Designing a minibinder against a CatB-related O-acetyltransferase

The target is a CatB-related O-acetyltransferase from Bosea, possibly a single domain of it. The site consists mostly of loops and strands, with a few helical residues.

Target sequence: MRGALRRYVNPDNQTRQHLARLIARRPSQIAVGAYTYGRPKLRFPESGVRLRIGRYGSIADGVEIMLGGNHRLDWATTYPFPALPRLWPEAAGITGSDTSRGDVIIGHDVWLGSQCMVMSGVTIGHGAVVAARAVVTRDVPAYAIVAGNPARVVRMRFEAEQIAALLATRWWELPRDQVADLLPLLMSGQVEDLVAEINRRAGGA

Starting binder sequence: HRRLDTFALAMAVEAVREGKTDEEAIAEFRERFKVEFRRLNPSGRPPTDEELAVYEKVARQELASARADFGA

Predicted structure:
Amino acid sequence: MRGALRRYVNPDNQTRQHLARLIARRPSQIAVGAYTYGRPKLRFPESGVRLRIGRYGSIADGVEIMLGGNHRLDWATTYPFPALPRLWPEAAGITGSDTSRGDVIIGHDVWLGSQCMVMSGVTIGHGAVVAARAVVTRDVPAYAIVAGNPARVVRMRFEAEQIAALLATRWWELPRDQVADLLPLLMSGQVEDLVAEINRRAGGA
Amino acid sequence: HRRLDTFALAMAVEAVREGKTDEEAIAEFRERFKVEFRRLNPSGRPPTDEELAVYEKVARQELASARADFGA
Repeated sequence: MRGALRRYVNPDNQTRQHLARLIARRPSQIAVGAYTYGRPKLRFPESGVRLRIGRYGSIADGVEIMLGGNHRLDWATTYPFPALPRLWPEAAGITGSDTSRGDVIIGHDVWLGSQCMVMSGVTIGHGAVVAARAVVTRDVPAYAIVAGNPARVVRMRFEAEQIAALLATRWWELPRDQVADLLPLLMSGQVEDLVAEINRRAGGA
Repeated sequence: HRRLDTFALAMAVEAVREGKTDEEAIAEFRERFKVEFRRLNPSGRPPTDEELAVYEKVARQELASARADFGA
């Protein structure tokens, strides 16, 4: 049974626990922020590129994150002869047939929709939303909603000034008790009220 | 084209991966930011000192966050 029963959230470390073996084998390659939940499948973690997932992430079922698996489009063949050494011992010493476009960096408060795919080298900004079954091949701006294959921005969640103000709050770095106090504003459309309250608590009024 | 907000986030993780000091990372951020600012600004003008300071503050925040995340 997927759905609501499978959405039980370990508020501190569910995704980190899911990836614990990869984190242990590859120190400093994979980092997952607090309060992120979900069980993404990582493809080609042996590439050595980094994966960072921020705090308060919502990762739906079936999400895949590509850390490598790129073949050369600029060579005469795309076939990875060196990856099959028993079949192609003559390829020994040839490097670069399997590549990655680089680190995958996913910001804070990001929602990755069901069965979406994030390609290597992509940075997804804070507060972004990736629609179900989207294939993200390029960077996603903060607070953008992207959809499709290839994924494209379908809209921004807020006006530009609101986005700048939300980013400046860095509310995802506040202590848990402060986040708990802010829930009525965080779970509303009142961006200006949220920003004002955070600024008031910082003592800048 | 990388937006300025994702630019700072990506630069921070790269700097931590490469073992750069805060000084090295911020110096590199300033130079690359000037290039991107001109590309995104219709006039092609360089950023003002005040504009640079705002985004440098963002870069320092992302760098601190990335260091905490990767244990650097």

The binder has three helices. The first lies against target Ile105 and Thr123, and the third reaches target Arg52 and Arg170. Every structure and binding outcome here is computed, not measured. Each variant mutates the best design so far, and its mutations are carried forward only where stated.

1. Is this binder improved by glycine in place of Ala66? Result: It appears not; predicted binding worsens. Ala66, in the third helix, only grazes target Arg52, yet the variant cannot be placed reliably on the target. Flexible glycine may destabilize the helix.

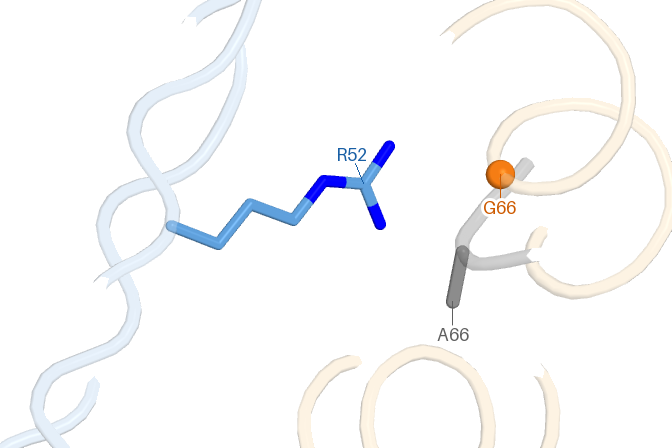
Glycine (orange) in place of Ala66 (gray), with target Arg52 (blue). Dashes in these pictures mark polar contacts in a single prediction; the description keeps to bonds found in a majority of the models.

2. Do proline in place of Arg2 and lysine in place of Ala10 give the target a stronger predicted partner? Result: Yes, a far stronger one in the model, and both are kept. Where Arg2 has no lasting contact, Pro2 nestles against target Pro141, Ala142 and Met156, with a backbone hydrogen bond to Ala142. Lys10 lies along target Ile105 and Thr123, which alanine only skims, and forms a salt bridge with target Asp139. Binder Thr6 also gains hydrogen bonds to the target's backbone. This variant alone cannot divide the credit.

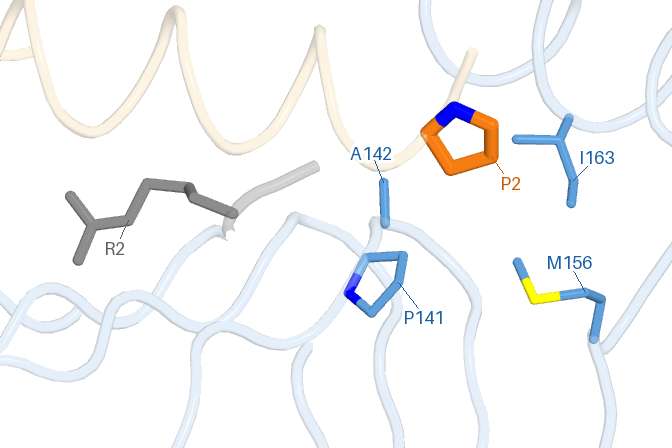
Proline in place of Arg2, the old binder overlaid on the new pose, with target Pro141, Ala142, Met156 and Ile163.

3. Suppose the first helix has arginine in place of Asp5 and isoleucine in place of Leu9. Is that an upgrade? Result: No, a predicted downgrade. Arg5 still touches target Leu167, while Ile9 keeps target Thr123 and His126 but loses Ile105. Leucine's shape may fit better, though the charge reversal could also matter.

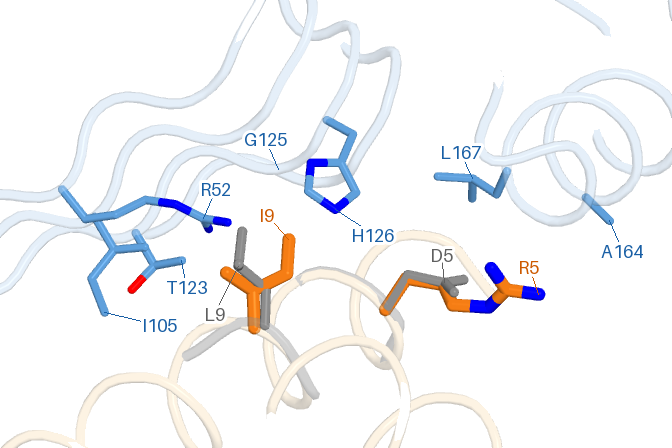
Arginine in place of Asp5 and isoleucine in place of Leu9, with target Ile105, Thr123, His126 and Leu167.

4. What happens with arginine in place of Asp5 and tyrosine in place of Thr6? Result: Predicted binding deteriorates sharply, and no dependable pose emerges. Thr6 sits against target Thr123 and Gly125 and hydrogen-bonds to the backbone of target Val140 and Ala142. A bulky ring probably cannot fit there, although Arg5 may share the blame.

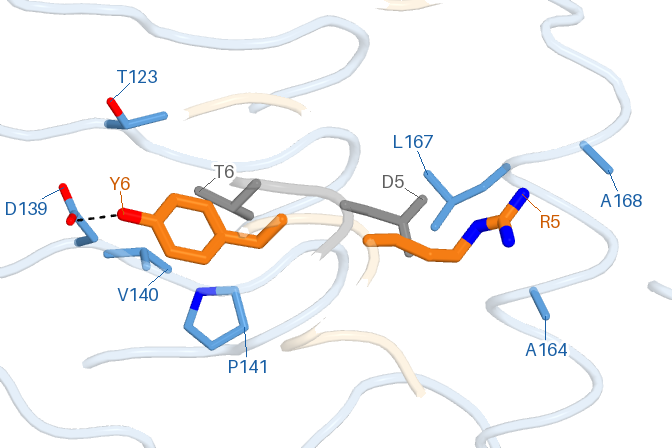
Arginine in place of Asp5 and tyrosine in place of Thr6, with target Thr123, Val140 and Leu167.

5. Is binding expected to be better with glutamine in place of Arg3? Result: No, it is predicted to be about the same. Both side chains rest on target Pro141, suggesting that this contact needs no charge.

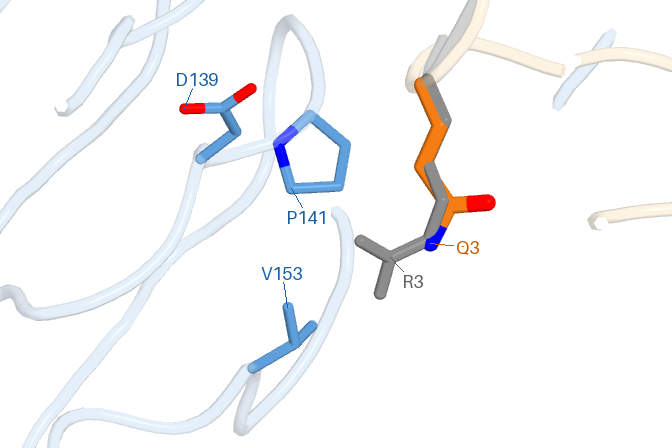
Glutamine in place of Arg3, with target Asp139, Pro141 and Val153.

6. True or false: alanine in place of Lys10 with aspartate in place of Glu62 outperforms the best design so far? Result: False; it is predicted to underperform badly, in a different pose. Ala10 loses the salt bridge to target Asp139. In the third helix, Glu62 bonds with target His126 and Arg170, whereas the shorter Asp62 ends up near target Glu173, another negative charge. Both changes plausibly hurt.

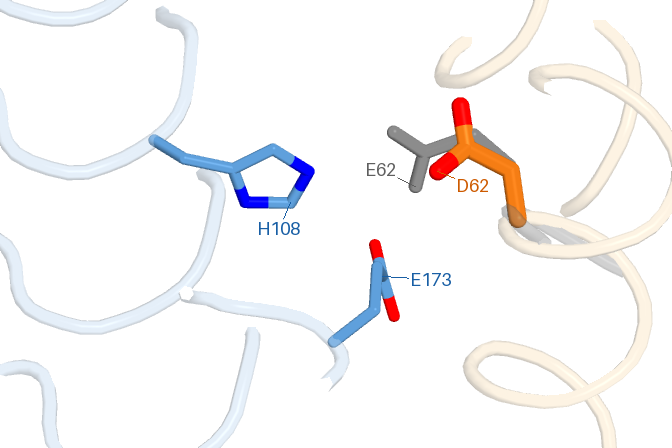
Aspartate in place of Glu62, the old binder overlaid on the new pose, with target His108 and Glu173.

7. Is the binder improved by serine in place of Lys10 and asparagine in place of Ser65? Result: It appears not; modelled binding worsens greatly. Ser10 lacks the bridge to target Asp139, and Asn65 trades hydrogen bonds with target Arg52 and His108 for one with Glu173. The pose shifts, and binder Pro2 leaves target Ala142 and Met156. Neither mutation's effect is isolated.

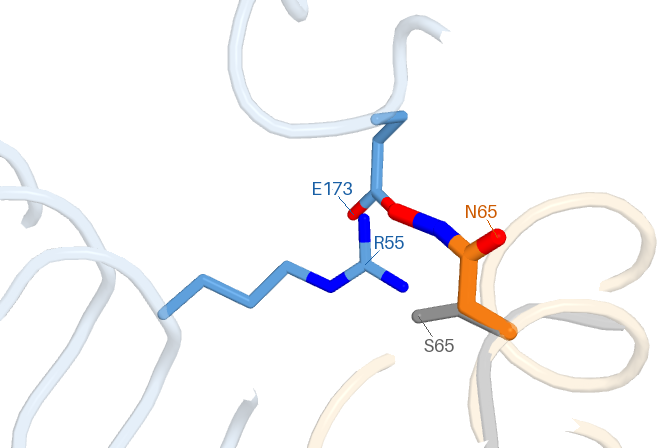
Asparagine in place of Ser65, the old binder overlaid on the new pose, with target Arg55 and Glu173.

8. Does lysine in place of Glu62 give the target a stronger predicted partner? Result: No, a far weaker one in the model. The hydrogen bond to target His126 and the salt bridge to target Arg170 both disappear. A positive side chain probably suits that arginine's neighbourhood poorly.

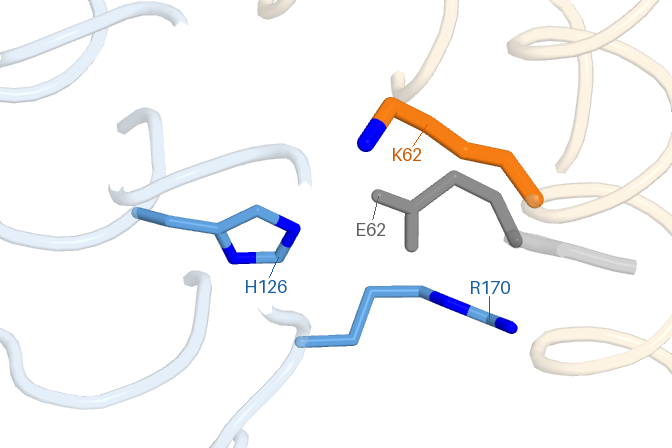
Lysine in place of Glu62, with target His126 and Arg170.

9. Suppose we put arginine in place of Lys10 and valine in place of Pro47. Is that an upgrade? Result: No, a computed downgrade. Arg10 keeps lysine's contacts, including the bridge to target Asp139, and binder loop position 47 has no persistent target contact either way. The contacts do not explain the decline.

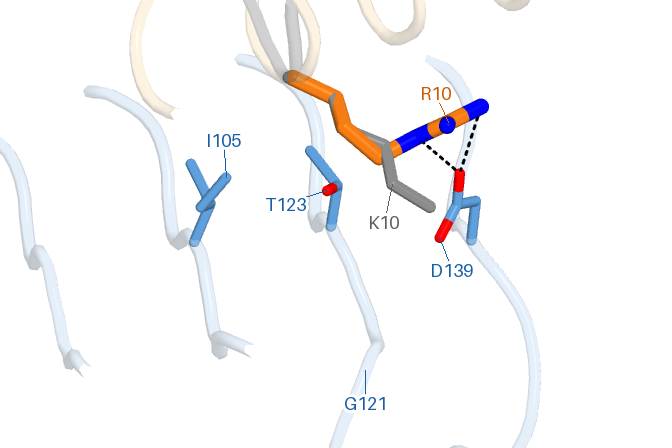
Arginine in place of Lys10, with target Ile105, Thr123 and Asp139.

10. What happens with glutamine in place of Glu31 and lysine in place of Gln61? Result: Predicted binding stays about level. Position 31, in the second helix, stays out of the interface, and Lys61 leans on target Arg170 as glutamine does.

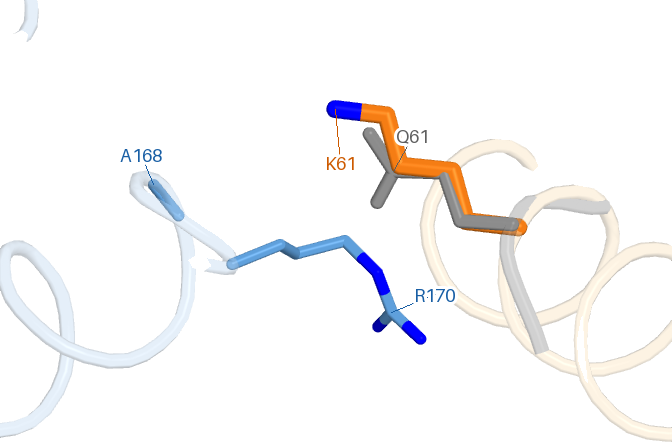
Lysine in place of Gln61, with target Ala168 and Arg170.

11. Is binding expected to be better with valine in place of Pro2? Result: No, it is predicted to be worse. Valine gives up target Pro141, Ala142 and Met156 and merely brushes Asp139, while binder Thr6 loses its hydrogen bond to target Val140. Proline's rigid ring seems to seat the start of the helix.

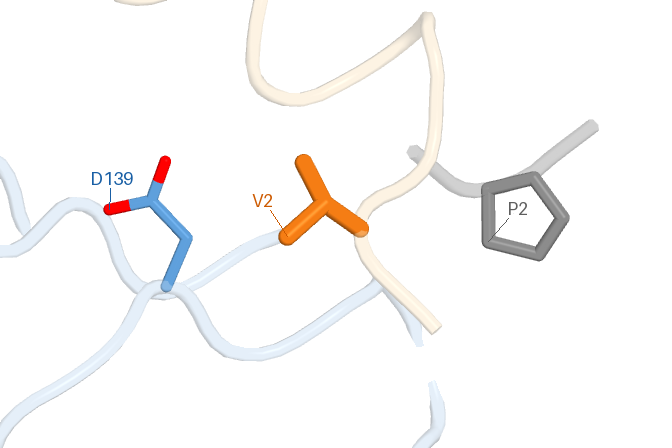
Valine in place of Pro2, the old binder overlaid on the new pose, with target Asp139.

12. True or false: aspartate in place of His1 with leucine in place of Glu14 outperforms the best design so far? Result: True, by prediction, and both are kept. Neither residue at position 1 holds on to the target, but Leu14 settles against target Asp103 and Ile105, which glutamate scarcely reaches. Trading a negative charge near aspartate for a nonpolar contact plausibly helps, though Asp1 may contribute.

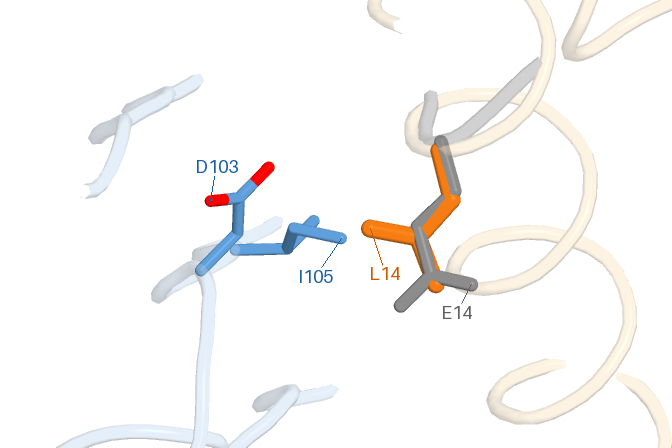
Leucine in place of Glu14, with target Asp103 and Ile105.

13. Is the binder improved by glycine in place of Thr6 and tyrosine in place of Leu14? Result: It appears not; predicted binding worsens greatly. Tyr14 still covers target Asp103 and Ile105, but Gly6 loses threonine's snug fit and its hydrogen bonds to target Val140 and Ala142. That loss is the likelier cause, though it is not tested alone.

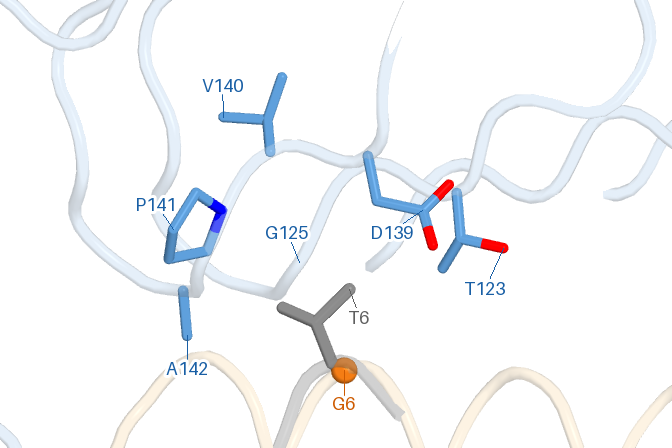
Glycine in place of Thr6, with target Thr123, Gly125, Val140 and Ala142.

14. Does phenylalanine in place of Lys10 give the target a stronger predicted partner? Result: No, a far weaker one in the model. The ring still meets target Thr123 but cannot form the salt bridge with Asp139, and binder Leu14 slips off target Asp103. This single mutation suggests that lysine's charge matters.

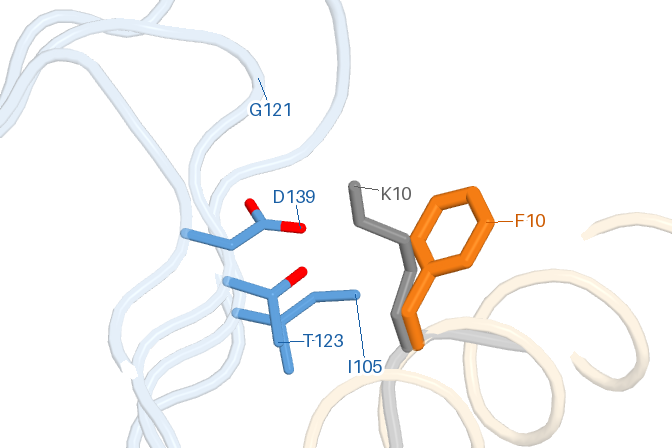
Phenylalanine in place of Lys10, with target Ile105, Thr123 and Asp139.

15. Suppose the first helix carries tyrosine in place of Arg17. Is that an upgrade? Result: No, the prediction is more of a wash. Arg17 lies against target Arg50, positive beside positive. Tyrosine removes that pairing, makes a backbone hydrogen bond with Arg50 and touches target Asp103. These contacts leave the lack of gain unexplained.

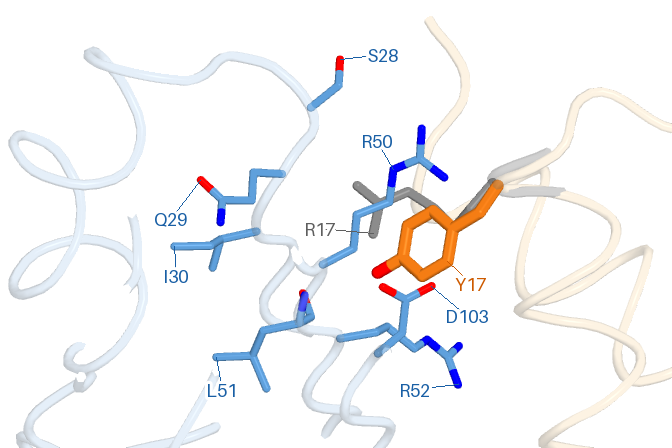
Tyrosine in place of Arg17, with target Arg50, Arg52 and Asp103.

16. What happens with tyrosine in place of Lys10? Result: Predicted binding deteriorates. Contact with target Thr123 remains, but the bridge to target Asp139 goes, as does binder Leu14's contact with target Asp103. The missing charge again seems responsible, though the contacts do not show why tyrosine costs less than phenylalanine.

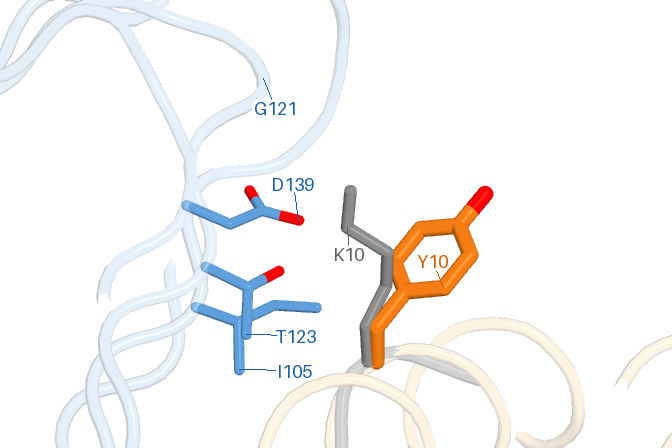
Tyrosine in place of Lys10, with target Ile105, Thr123 and Asp139.

17. Is binding expected to be better with glutamine in place of Arg17? Result: Yes, it is predicted to be better, and the mutation is kept. Neutral Gln17 stays against target Arg50 and hydrogen-bonds to target Arg52 and Asp103. Elsewhere, binder Ser65 gains a hydrogen bond to target His108, while binder Asp69 loses its bridge to target Arg52. Since tyrosine removes the charge without benefit, glutamine's particular hydrogen bonds probably make the difference.

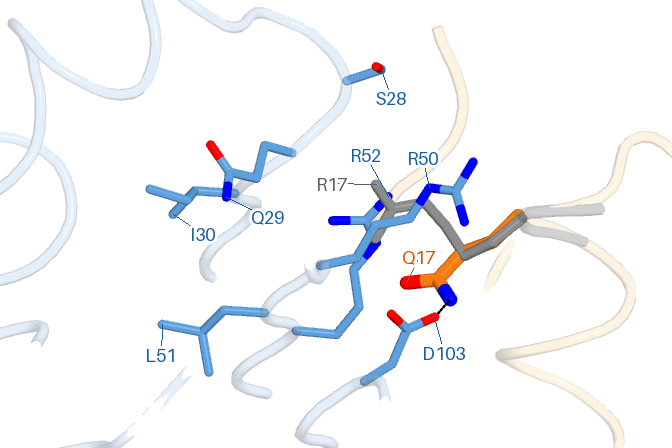
Glutamine in place of Arg17, with target Arg50, Arg52 and Asp103.

The best design overall is variant 17, which carries Asp1, Pro2, Lys10, Leu14 and Gln17. Its interface is modelled with confidence, and it is predicted to bind far better than the start.

Final sequence: DPRLDTFALKMAVLAVQEGKTDEEAIAEFRERFKVEFRRLNPSGRPPTDEELAVYEKVARQELASARADFGA

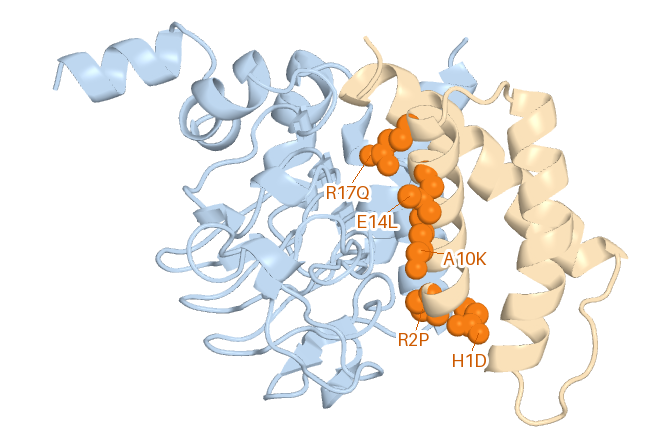
The whole final complex, with the target pale blue, the binder pale orange and side chains that differ from the start as orange spheres.

What does this target want from a binder? Along the first helix, the predictions favor proline at position 2 against target Pro141 and Met156, threonine at 6 bonding to the target's backbone, and lysine at 10 paired with target Asp139. Nonpolar Leu9, Val13 and Leu14 gather around target Ile105, and a neutral amide at 17 links target Arg52 and Asp103. On the third helix, they favor glutamate at 62 facing target His126 and Arg170, with serine retained at 65. Binder positions 3, 31 and 61 tolerate the mutations tried. The predictions argue against glycine at 66, valine at 2, aromatic rings at 10 and a positive charge at 62, and, on the less direct evidence of paired mutations, against enlarging or removing the side chain at 6.